# Engineering an antibody Fv against a dodecin domain

The target is a dodecin domain-containing protein from an Acidimicrobiia bacterium. The site spans a helix, neighbouring strands and adjoining loops.

Target sequence: MNAVTKTVRLSGGSERSIEDAISTVLARAATSIEDIASFEIVRVGGEVSPSGVPSSYDVTLDITFNVRENP

Starting Fv: VH: EVQLVESGGGLIQPGGSLRLSCSASEFTVSDHLMTWVRQAPGKGLEWVSIIDQEGNINYADSVKGRFSISRDDSRNTLYLQMNSLRAEDTAVYYCARLYDPYNISPHSEPKDIWGQGTMVTVSS VL: QSALTQPPSASGSPGQSVTISCTGTRSDGKGYNFISWYQQHPGKAPKLIISENDKRPSGVPARFSGSKSGNRASLTVSGLQTEDEADYYCSSYLLLENRLVFGTGTKVTVL

Computed backbone of the complex, before any changes:
Amino acid sequence: MNAVTKTVRLSGGSERSIEDAISTVLARAATSIEDIASFEIVRVGGEVSPSGVPSSYDVTLDITFNVRENP
Amino acid sequence: EVQLVESGGGLIQPGGSLRLSCSASEFTVSDHLMTWVRQAPGKGLEWVSIIDQEGNINYADSVKGRFSISRDDSRNTLYLQMNSLRAEDTAVYYCARLYDPYNISPHSEPKDIWGQGTMVTVSS
Amino acid sequence: QSALTQPPSASGSPGQSVTISCTGTRSDGKGYNFISWYQQHPGKAPKLIISENDKRPSGVPARFSGSKSGNRASLTVSGLQTEDEADYYCSSYLLLENRLVFGTGTKVTVL
Repeated sequence: MNAVTKTVRLSGGSERSIEDAISTVLARAATSIEDIASFEIVRVGGEVSPSGVPSSYDVTLDITFNVRENP
Repeated sequence: EVQLVESGGGLIQPGGSLRLSCSASEFTVSDHLMTWVRQAPGKGLEWVSIIDQEGNINYADSVKGRFSISRDDSRNTLYLQMNSLRAEDTAVYYCARLYDPYNISPHSEPKDIWGQGTMVTVSS
Repeated sequence: QSALTQPPSASGSPGQSVTISCTGTRSDGKGYNFISWYQQHPGKAPKLIISENDKRPSGVPARFSGSKSGNRASLTVSGLQTEDEADYYCSSYLLLENRLVFGTGTKVTVL
């Protein structure tokens, strides 16, 4: 299928890992977006606990998906 | 406290213009999904306009070309410029920060912030 | 907003349950993925009482519950109390369209 692509920028987070944060954002996007083709990490960050360890992770993704432009 | 306060409503003649302001306290407007929603007297809620975290804007068909949403980061304020006003634009206008189910942090909980509304009356 | 239809009214006696439907379709074949419910008392701003079909924000009484199956969402108010007399709206944010849709509204009367 030769489709025009579109990109949306979405953010989300996880208390477990960067990979889980990515998976969470993609899963929520998939509830409304069919045919997600790829993602690119725009930004990764997180919070640090008083003991000096990461306590949460947040990501911002550019999510690219295929659409049919104007049938 | 976290709040939104609308201002700028009033009585205007058809064809006139008004600008509504929505001042935010204790959060940054440009980080959130922000919207204008109106309610004509005795009627239901009607979406007017929205601006997302990336600055993408959209309008209801009934106001497209007449209304313009914007924000001023230095004043932490959302605006609705209303031109070519008509009688059917008579309503209470609410500004809101919407919970966005697509942009969720680990500490997010479903929570909207709504202002108290400002009344716009368009009448000869 | 051509998309979300609610009954115009519903009523019940204190202690009874009331269920409000919210039915919608989209021309693109997609459903509404996340439905929110708002409560509005006269002269007040809307208050979010259900998000993401069935999630209850902090501070909302447990007697409010939501569900969704296909293109039909429901709000149930169990153990009806006099303060539950209000207007109720379903709503959805459409991500790709960057737009918000409200239901037609339901006036709940406590008898």

All structures and binding outcomes here are computer predictions, not measurements. Numbering is sequential along each chain; antibody residues are marked heavy or light, and unmarked residues are the target's.

Initially, CDR-H3 lies along the strand from Leu10 to Ser14 and reaches Arg28 and Ser32 on the helix. The light chain meets the helix and the hydrophobic Leu10, Ile33 and Phe65.

## Heavy Tyr102→Asn / light Glu52→Asp / light Leu95→Val

Heavy Tyr102 (CDR-H3) rests against Leu10, Arg28 and Ser32, hydrogen bonding to the last. Light Glu52 (CDR-L2) forms a salt bridge with Arg28, and light Leu95 (CDR-L3) touches Leu10.

The variant is predicted to be strongly deleterious and yields no reliable bound structure. All three side chains shrink, which may leave gaps, but none can be blamed individually.

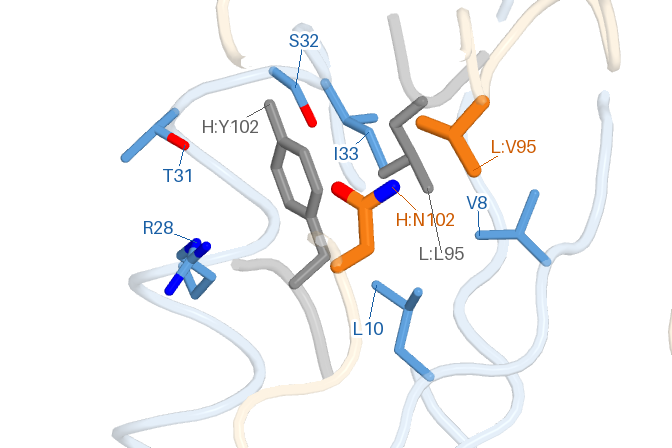
Heavy Tyr102→Asn and light Leu95→Val near Leu10, Arg28 and Ser32, with old side chains gray, new ones orange and target residues blue. These views use one predicted model apiece and draw its polar contacts as dashes; the text goes by what most predictions agree on, which may be fewer bonds.

## Light Asn33→His

Light Asn33 (CDR-L1) touches Thr31 and hydrogen bonds to its backbone and to Ser32.

The substitution is predicted to be neutral and is not kept. Histidine preserves the Thr31 contacts and trades the Ser32 bond for packing, apparently an even exchange.

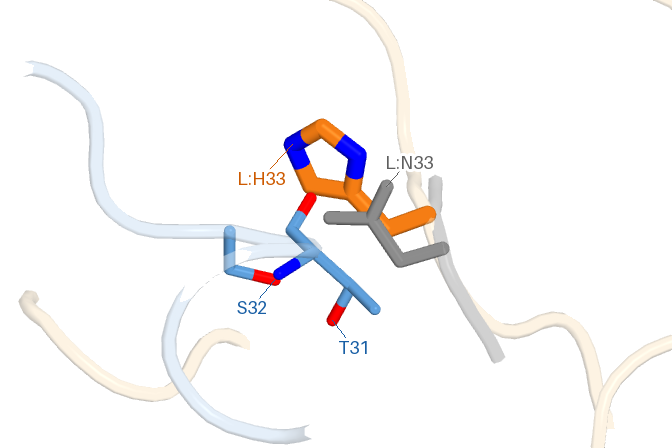
Light Asn33→His beside Thr31 and Ser32.

## Light Leu95→Gly

This substitution removes the CDR-L3 side chain that meets Leu10.

The predicted effect is strongly deleterious, and the Fv cannot be placed confidently. Lost hydrophobic contact or a looser loop could be responsible.

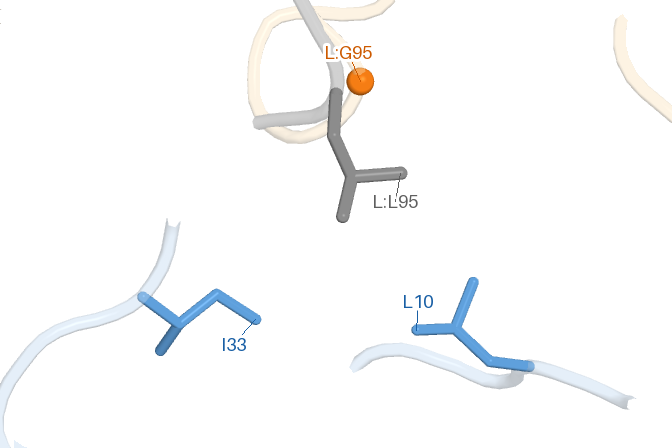
Light Leu95→Gly, overlaid on the earlier pose, with Leu10 and Ile33.

## Heavy Ile57→Thr / heavy Tyr102→Phe / heavy Ile104→Phe

Heavy Ile57 (CDR-H2) has no lasting target contact, while heavy Tyr102 spans Leu10 and the helix. Heavy Ile104 (CDR-H3) touches Arg28 and pairs its backbone with those of Ser11 and Gly13.

The combination is predicted to be beneficial and becomes the best design so far. Heavy Phe104 loses the Gly13 backbone bond but covers Gly12, Gly13, Thr24, Val25 and Arg28. Heavy Phe102 gives up its Ser32 hydrogen bond, gaining Ala29 contact and a backbone bond to Ser11; heavy Thr57 remains unengaged. The target's glycines plausibly leave room for a flat ring between strand and helix, although the three contributions cannot be separated.

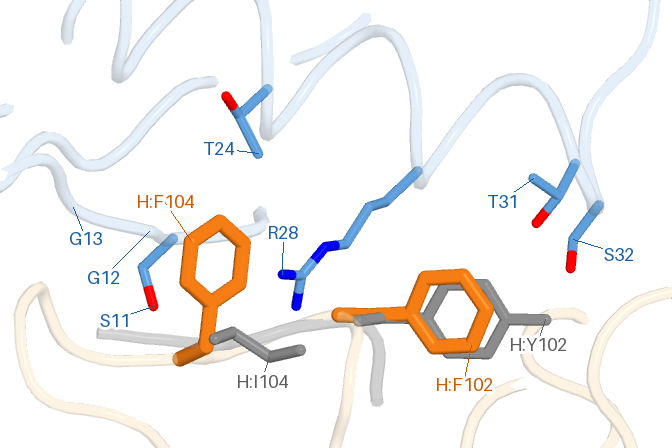
Heavy Tyr102→Phe and heavy Ile104→Phe among Ser11, Gly12, Gly13, Thr24, Arg28 and Ser32.

## Heavy Phe104→Gly / light Leu95→Tyr / light Leu96→Ser

Heavy Phe104 lies between strand and helix. In CDR-L3, light Leu95 touches Leu10 and Ser32, and light Leu96 touches Ile33 and Phe65.

Together the changes are predicted to be strongly deleterious, leaving no dependable model of the complex. Disrupting several hydrophobic contacts at once is the likely cause.

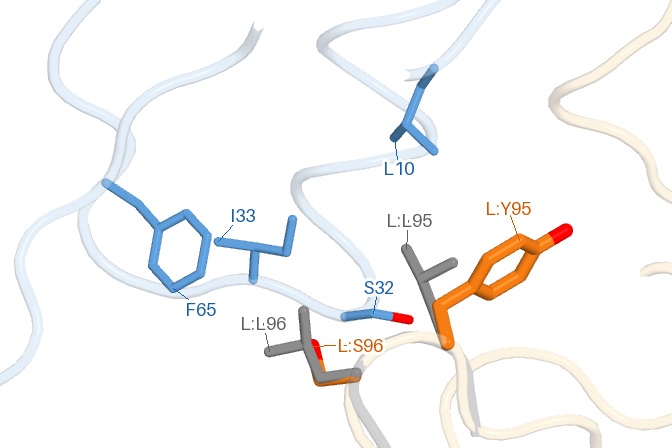
Light Leu95→Tyr and light Leu96→Ser, overlaid on the earlier pose, with Leu10, Ser32, Ile33 and Phe65.

## Heavy Asn103→Thr

Heavy Asn103 (CDR-H3) leans on Leu10 and hydrogen bonds to the backbone and side chain of Ser11.

Threonine is predicted to be strongly deleterious. It merely touches Ser11, and neighbouring heavy Phe102 loses its Ser11 bond and its contacts with Arg28 and Ala29. Branching at the β-carbon may distort this stretch of the loop.

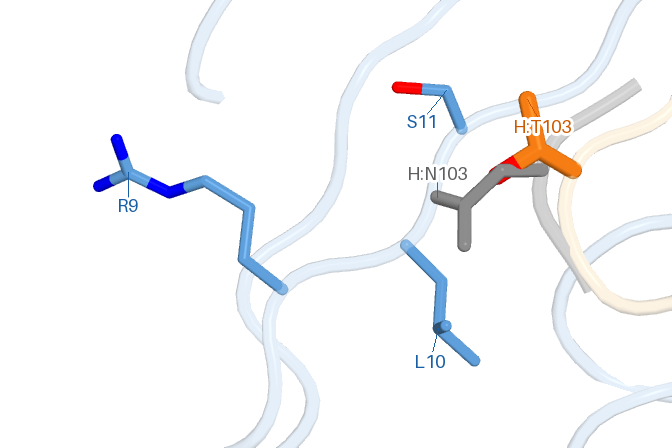
Heavy Asn103→Thr beside Arg9, Leu10 and Ser11.

## Heavy Pro106→Asn / light Phe34→Asn / light Glu52→Gln

Heavy Pro106 (CDR-H3) sits against Gly13, Ser14 and Ser56. Light Phe34 (CDR-L1) meets Thr31, and light Glu52 pairs with Arg28.

The prediction is neutral, and the variant is set aside. Heavy Asn106 retains Ser14 and Ser56, light Asn34 disengages, and light Gln52 only grazes Arg28. The lost contacts, including the salt bridge, seem dispensable here, unless the changes offset one another.

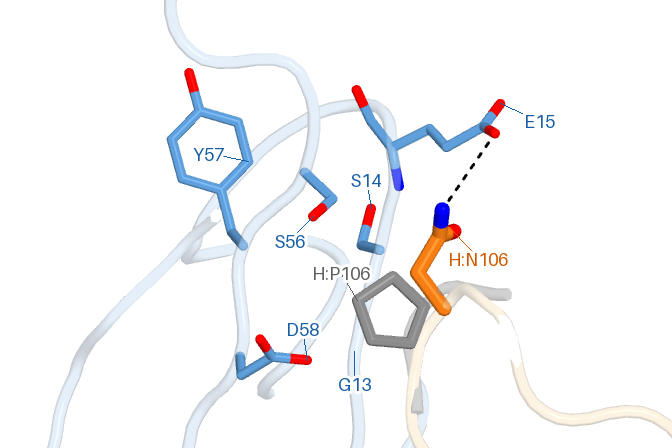
Heavy Pro106→Asn near Gly13, Ser14, Glu15 and Ser56.

## Heavy Pro106→Ile / light Asn33→Asp / light Leu95→Ile

Heavy Pro106 contacts Gly13, Ser14 and Ser56, light Asn33 bonds to the Thr31 backbone, and light Leu95 meets Leu10 and Ser32.

This variant is predicted to be deleterious. Heavy Ile106 adds contact with Glu15, which heavy His107 leaves for Glu47. Light Asp33 bonds to Ser32 instead of Thr31, and light Ile95 keeps only Leu10. The added charge or the β-branched shapes may fit poorly, but no single cause is isolated.

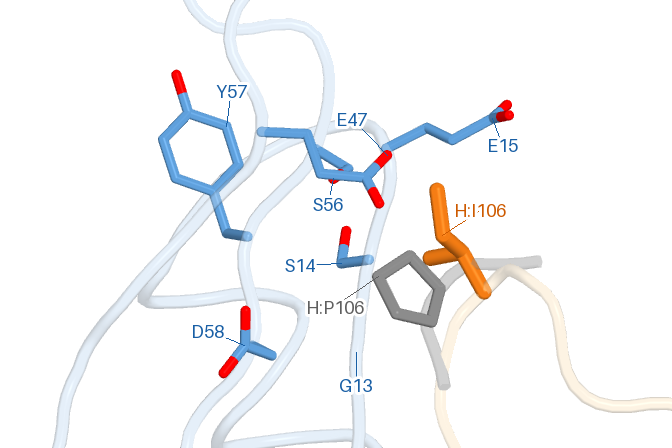
Heavy Pro106→Ile near Gly13, Ser14, Glu15, Glu47 and Ser56.

## Heavy Asn103→Lys

A long, charged side chain replaces the asparagine that touches Leu10 and bonds to Ser11.

Lysine is predicted to be neutral and is not adopted. Like threonine it loses the Ser11 bonds, but it stays against Leu10. That packing and an unbranched β-carbon therefore appear to matter more than the hydrogen bonds.

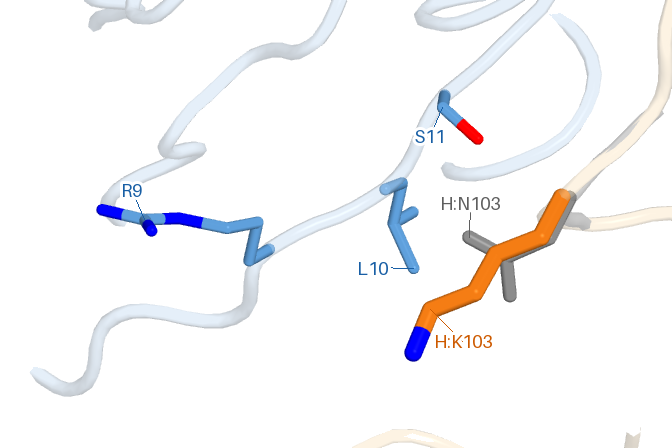
Heavy Asn103→Lys beside Arg9, Leu10 and Ser11.

## Light Glu52→Asp

The acidic side chain paired with Arg28 is shortened by one methylene group.

The change is predicted to be beneficial and is carried forward. The salt bridge persists, light Phe34 gains contact with Arg28, and heavy His107 moves from Glu15 to Glu47. The shorter acid may let the arginine settle closer to the light chain. Its presence in the first variant shows how a combination can hide a useful substitution.

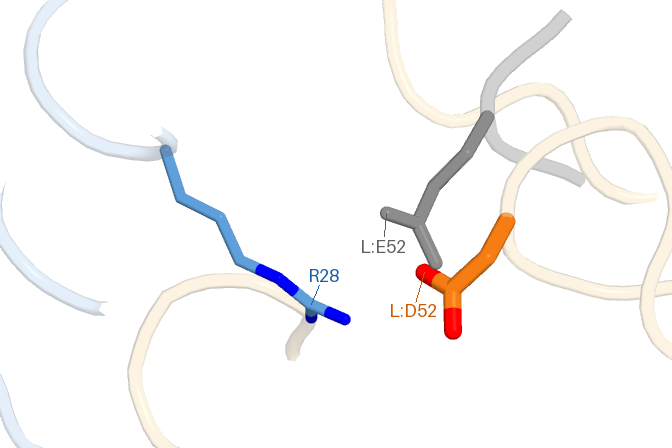
Light Glu52→Asp with Arg28.

## Heavy Pro101→Tyr

Heavy Pro101 (CDR-H3) engages Arg28 only through a backbone hydrogen bond.

Tyrosine is predicted to be beneficial and joins the best design so far. It keeps that bond and also packs against Arg28, probably because an aromatic ring suits arginine's flat, cationic head. Heavy Phe104 gains a backbone bond to Gly13, although heavy Tyr99 loses a bond to Arg28 and some bonds to Ser11 disappear.

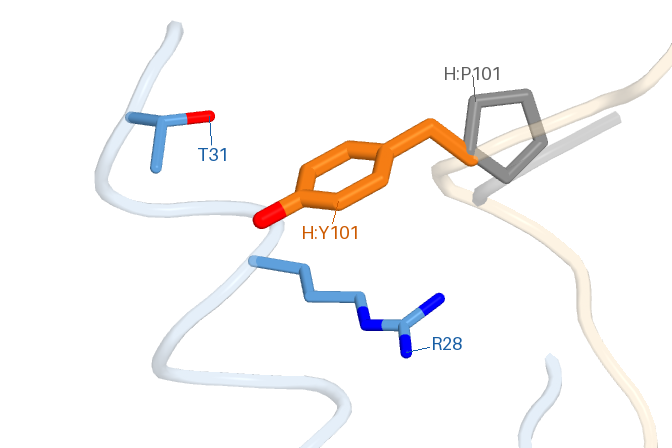
Heavy Pro101→Tyr with Arg28 and Thr31.

## Heavy His32→Tyr / light Gly31→Ala / light Phe34→Met

Neither heavy His32 (CDR-H1) nor light Gly31 (CDR-L1) consistently reaches the target; light Phe34 touches Thr31.

The set is predicted to be neutral and is not retained. Methionine maintains the Thr31 contact, suggesting that a ring is unnecessary there. A salt bridge appears between light Lys30 and Glu34 without evident benefit.

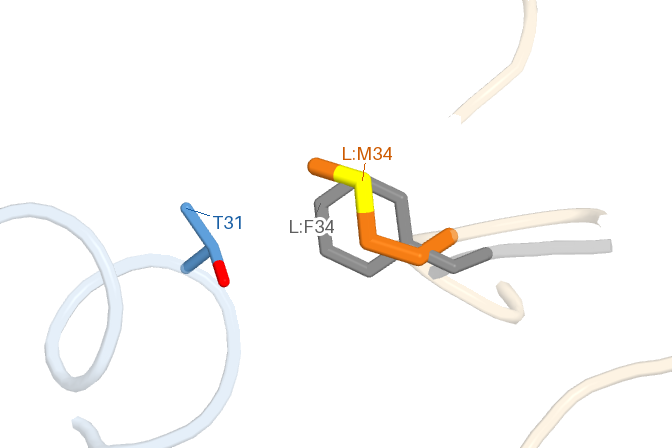
Light Phe34→Met beside Thr31.

## Light Gly29→Val / light Phe34→Met / light Asp52→Glu

Light Phe34 meets Thr31. Light Gly29 (CDR-L1) has no persistent target contact, nor, in the best design so far, does light Asp52.

The outcome is predicted to be strongly deleterious. Light Met34 touches Arg28 and light Glu52 forms a salt bridge with it, but the Fv shifts, separating heavy Tyr101 from Arg28 and heavy Glu54 (CDR-H2) from Arg9. This displacement probably outweighs the new contacts.

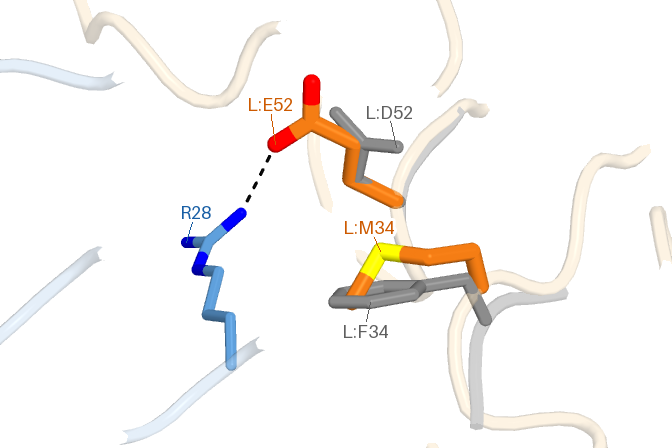
Light Phe34→Met and light Asp52→Glu near Arg28, with the earlier Fv overlaid on the variant's pose.

## Heavy His32→Tyr

Heavy His32, which lacks a steady target partner, is now changed alone.

The predicted effect is neutral, so histidine stays. Tyrosine also makes no lasting contact, which likely explains the tolerance.

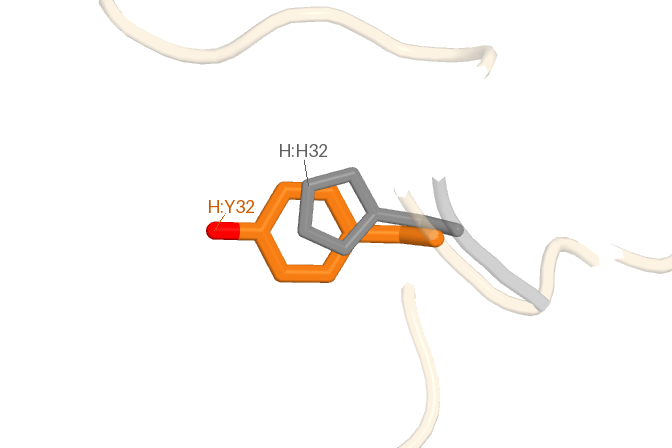
Heavy His32→Tyr, with no target residue close enough to show.

## Light Gly31→Ala

A methyl group is added at a CDR-L1 position without stable target contact.

This too is predicted to be neutral and is left out. Alanine remains unengaged, and new links from light Lys30 to Glu34 and from light Asn33 to Ser32 apparently add little.

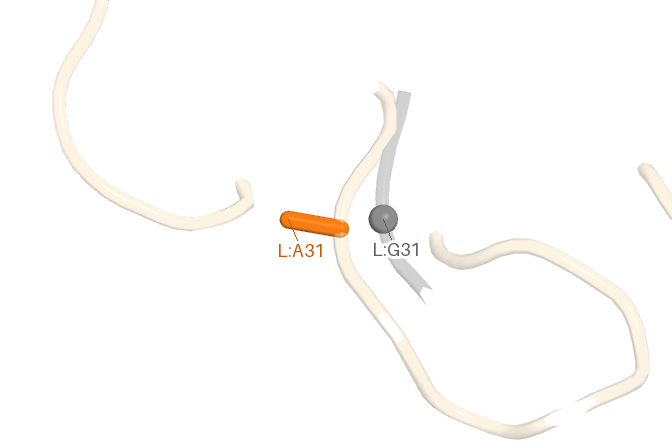
Light Gly31→Ala, with no target residue close enough to show.

## Light Gly29→Val

A branched side chain replaces another CDR-L1 glycine without stable target contact.

Valine is predicted to be strongly deleterious. It finds no target partner, yet the Fv shifts again, with heavy Tyr101 losing Arg28 and heavy Glu54 losing Arg9. This substitution could thus account for the earlier triple variant containing it. Its own contacts offer no explanation; the loop may need glycine's small size or backbone freedom.

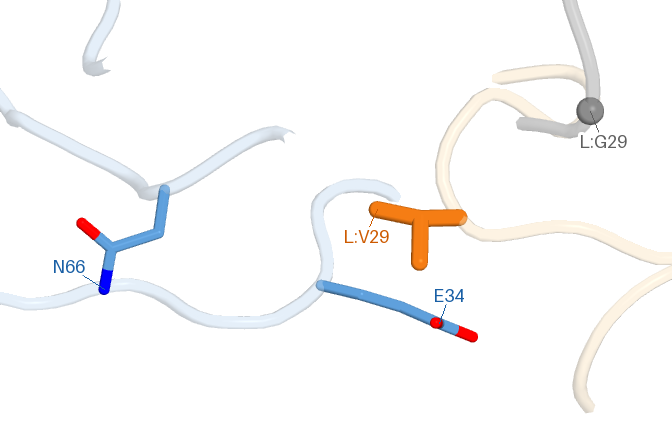
Light Gly29→Val near Glu34 and Asn66, with the earlier Fv overlaid on the variant's pose.

## Heavy Tyr101→Asp

An acid replaces the tyrosine that rests on Arg28 and bonds to it through the backbone.

Aspartate is predicted to be strongly deleterious. The backbone bond survives, but no salt bridge replaces the lost packing. Heavy Phe102 also loses Ala29, and heavy Phe104 its Gly13 bond. Taken with proline, this suggests that the position rewards a broad packing surface over complementary charge.

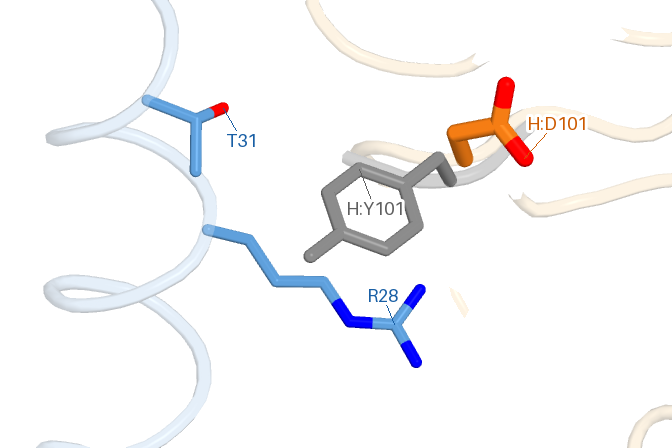
Heavy Tyr101→Asp with Arg28 and Thr31.

## The resulting design

The best design overall carries heavy Ile57→Thr / heavy Pro101→Tyr / heavy Tyr102→Phe / heavy Ile104→Phe / light Glu52→Asp. Its interface is confidently modelled, and its predicted binding is far better than that of the starting Fv.

Final sequence: VH: EVQLVESGGGLIQPGGSLRLSCSASEFTVSDHLMTWVRQAPGKGLEWVSIIDQEGNTNYADSVKGRFSISRDDSRNTLYLQMNSLRAEDTAVYYCARLYDYFNFSPHSEPKDIWGQGTMVTVSS VL: QSALTQPPSASGSPGQSVTISCTGTRSDGKGYNFISWYQQHPGKAPKLIISDNDKRPSGVPARFSGSKSGNRASLTVSGLQTEDEADYYCSSYLLLENRLVFGTGTKVTVL

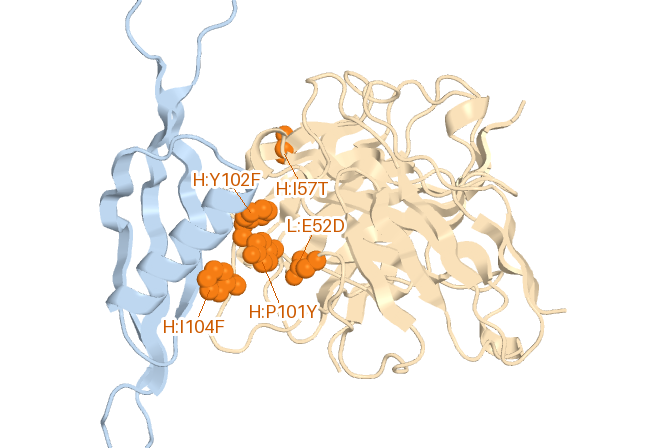
The final complex, with the target pale blue, the Fv pale orange and the substituted side chains as orange spheres.

## What the predictions favor

CDR-H3 carries the interface, pairing its backbone with Ser11 and Gly13. The predictions favor tyrosine at heavy 101 against Arg28, and phenylalanines at heavy 102 and 104, introduced together, between strand and helix. Heavy 103 suits a side chain that maintains Leu10 contact, such as asparagine or lysine.

In the light chain, they favor leucines at light 95 and 96 against Leu10, Ile33 and Phe65, although only the former is tested alone. Aspartate is preferred to glutamate at light 52, even though its salt bridge does not persist in the final model. Light 33 and 34 tolerate some variation.

The changes to avoid are aspartate at heavy 101, threonine at heavy 103, removal of the light 95 side chain, and valine at light 29, where glycine appears to support the binding pose without itself touching the target.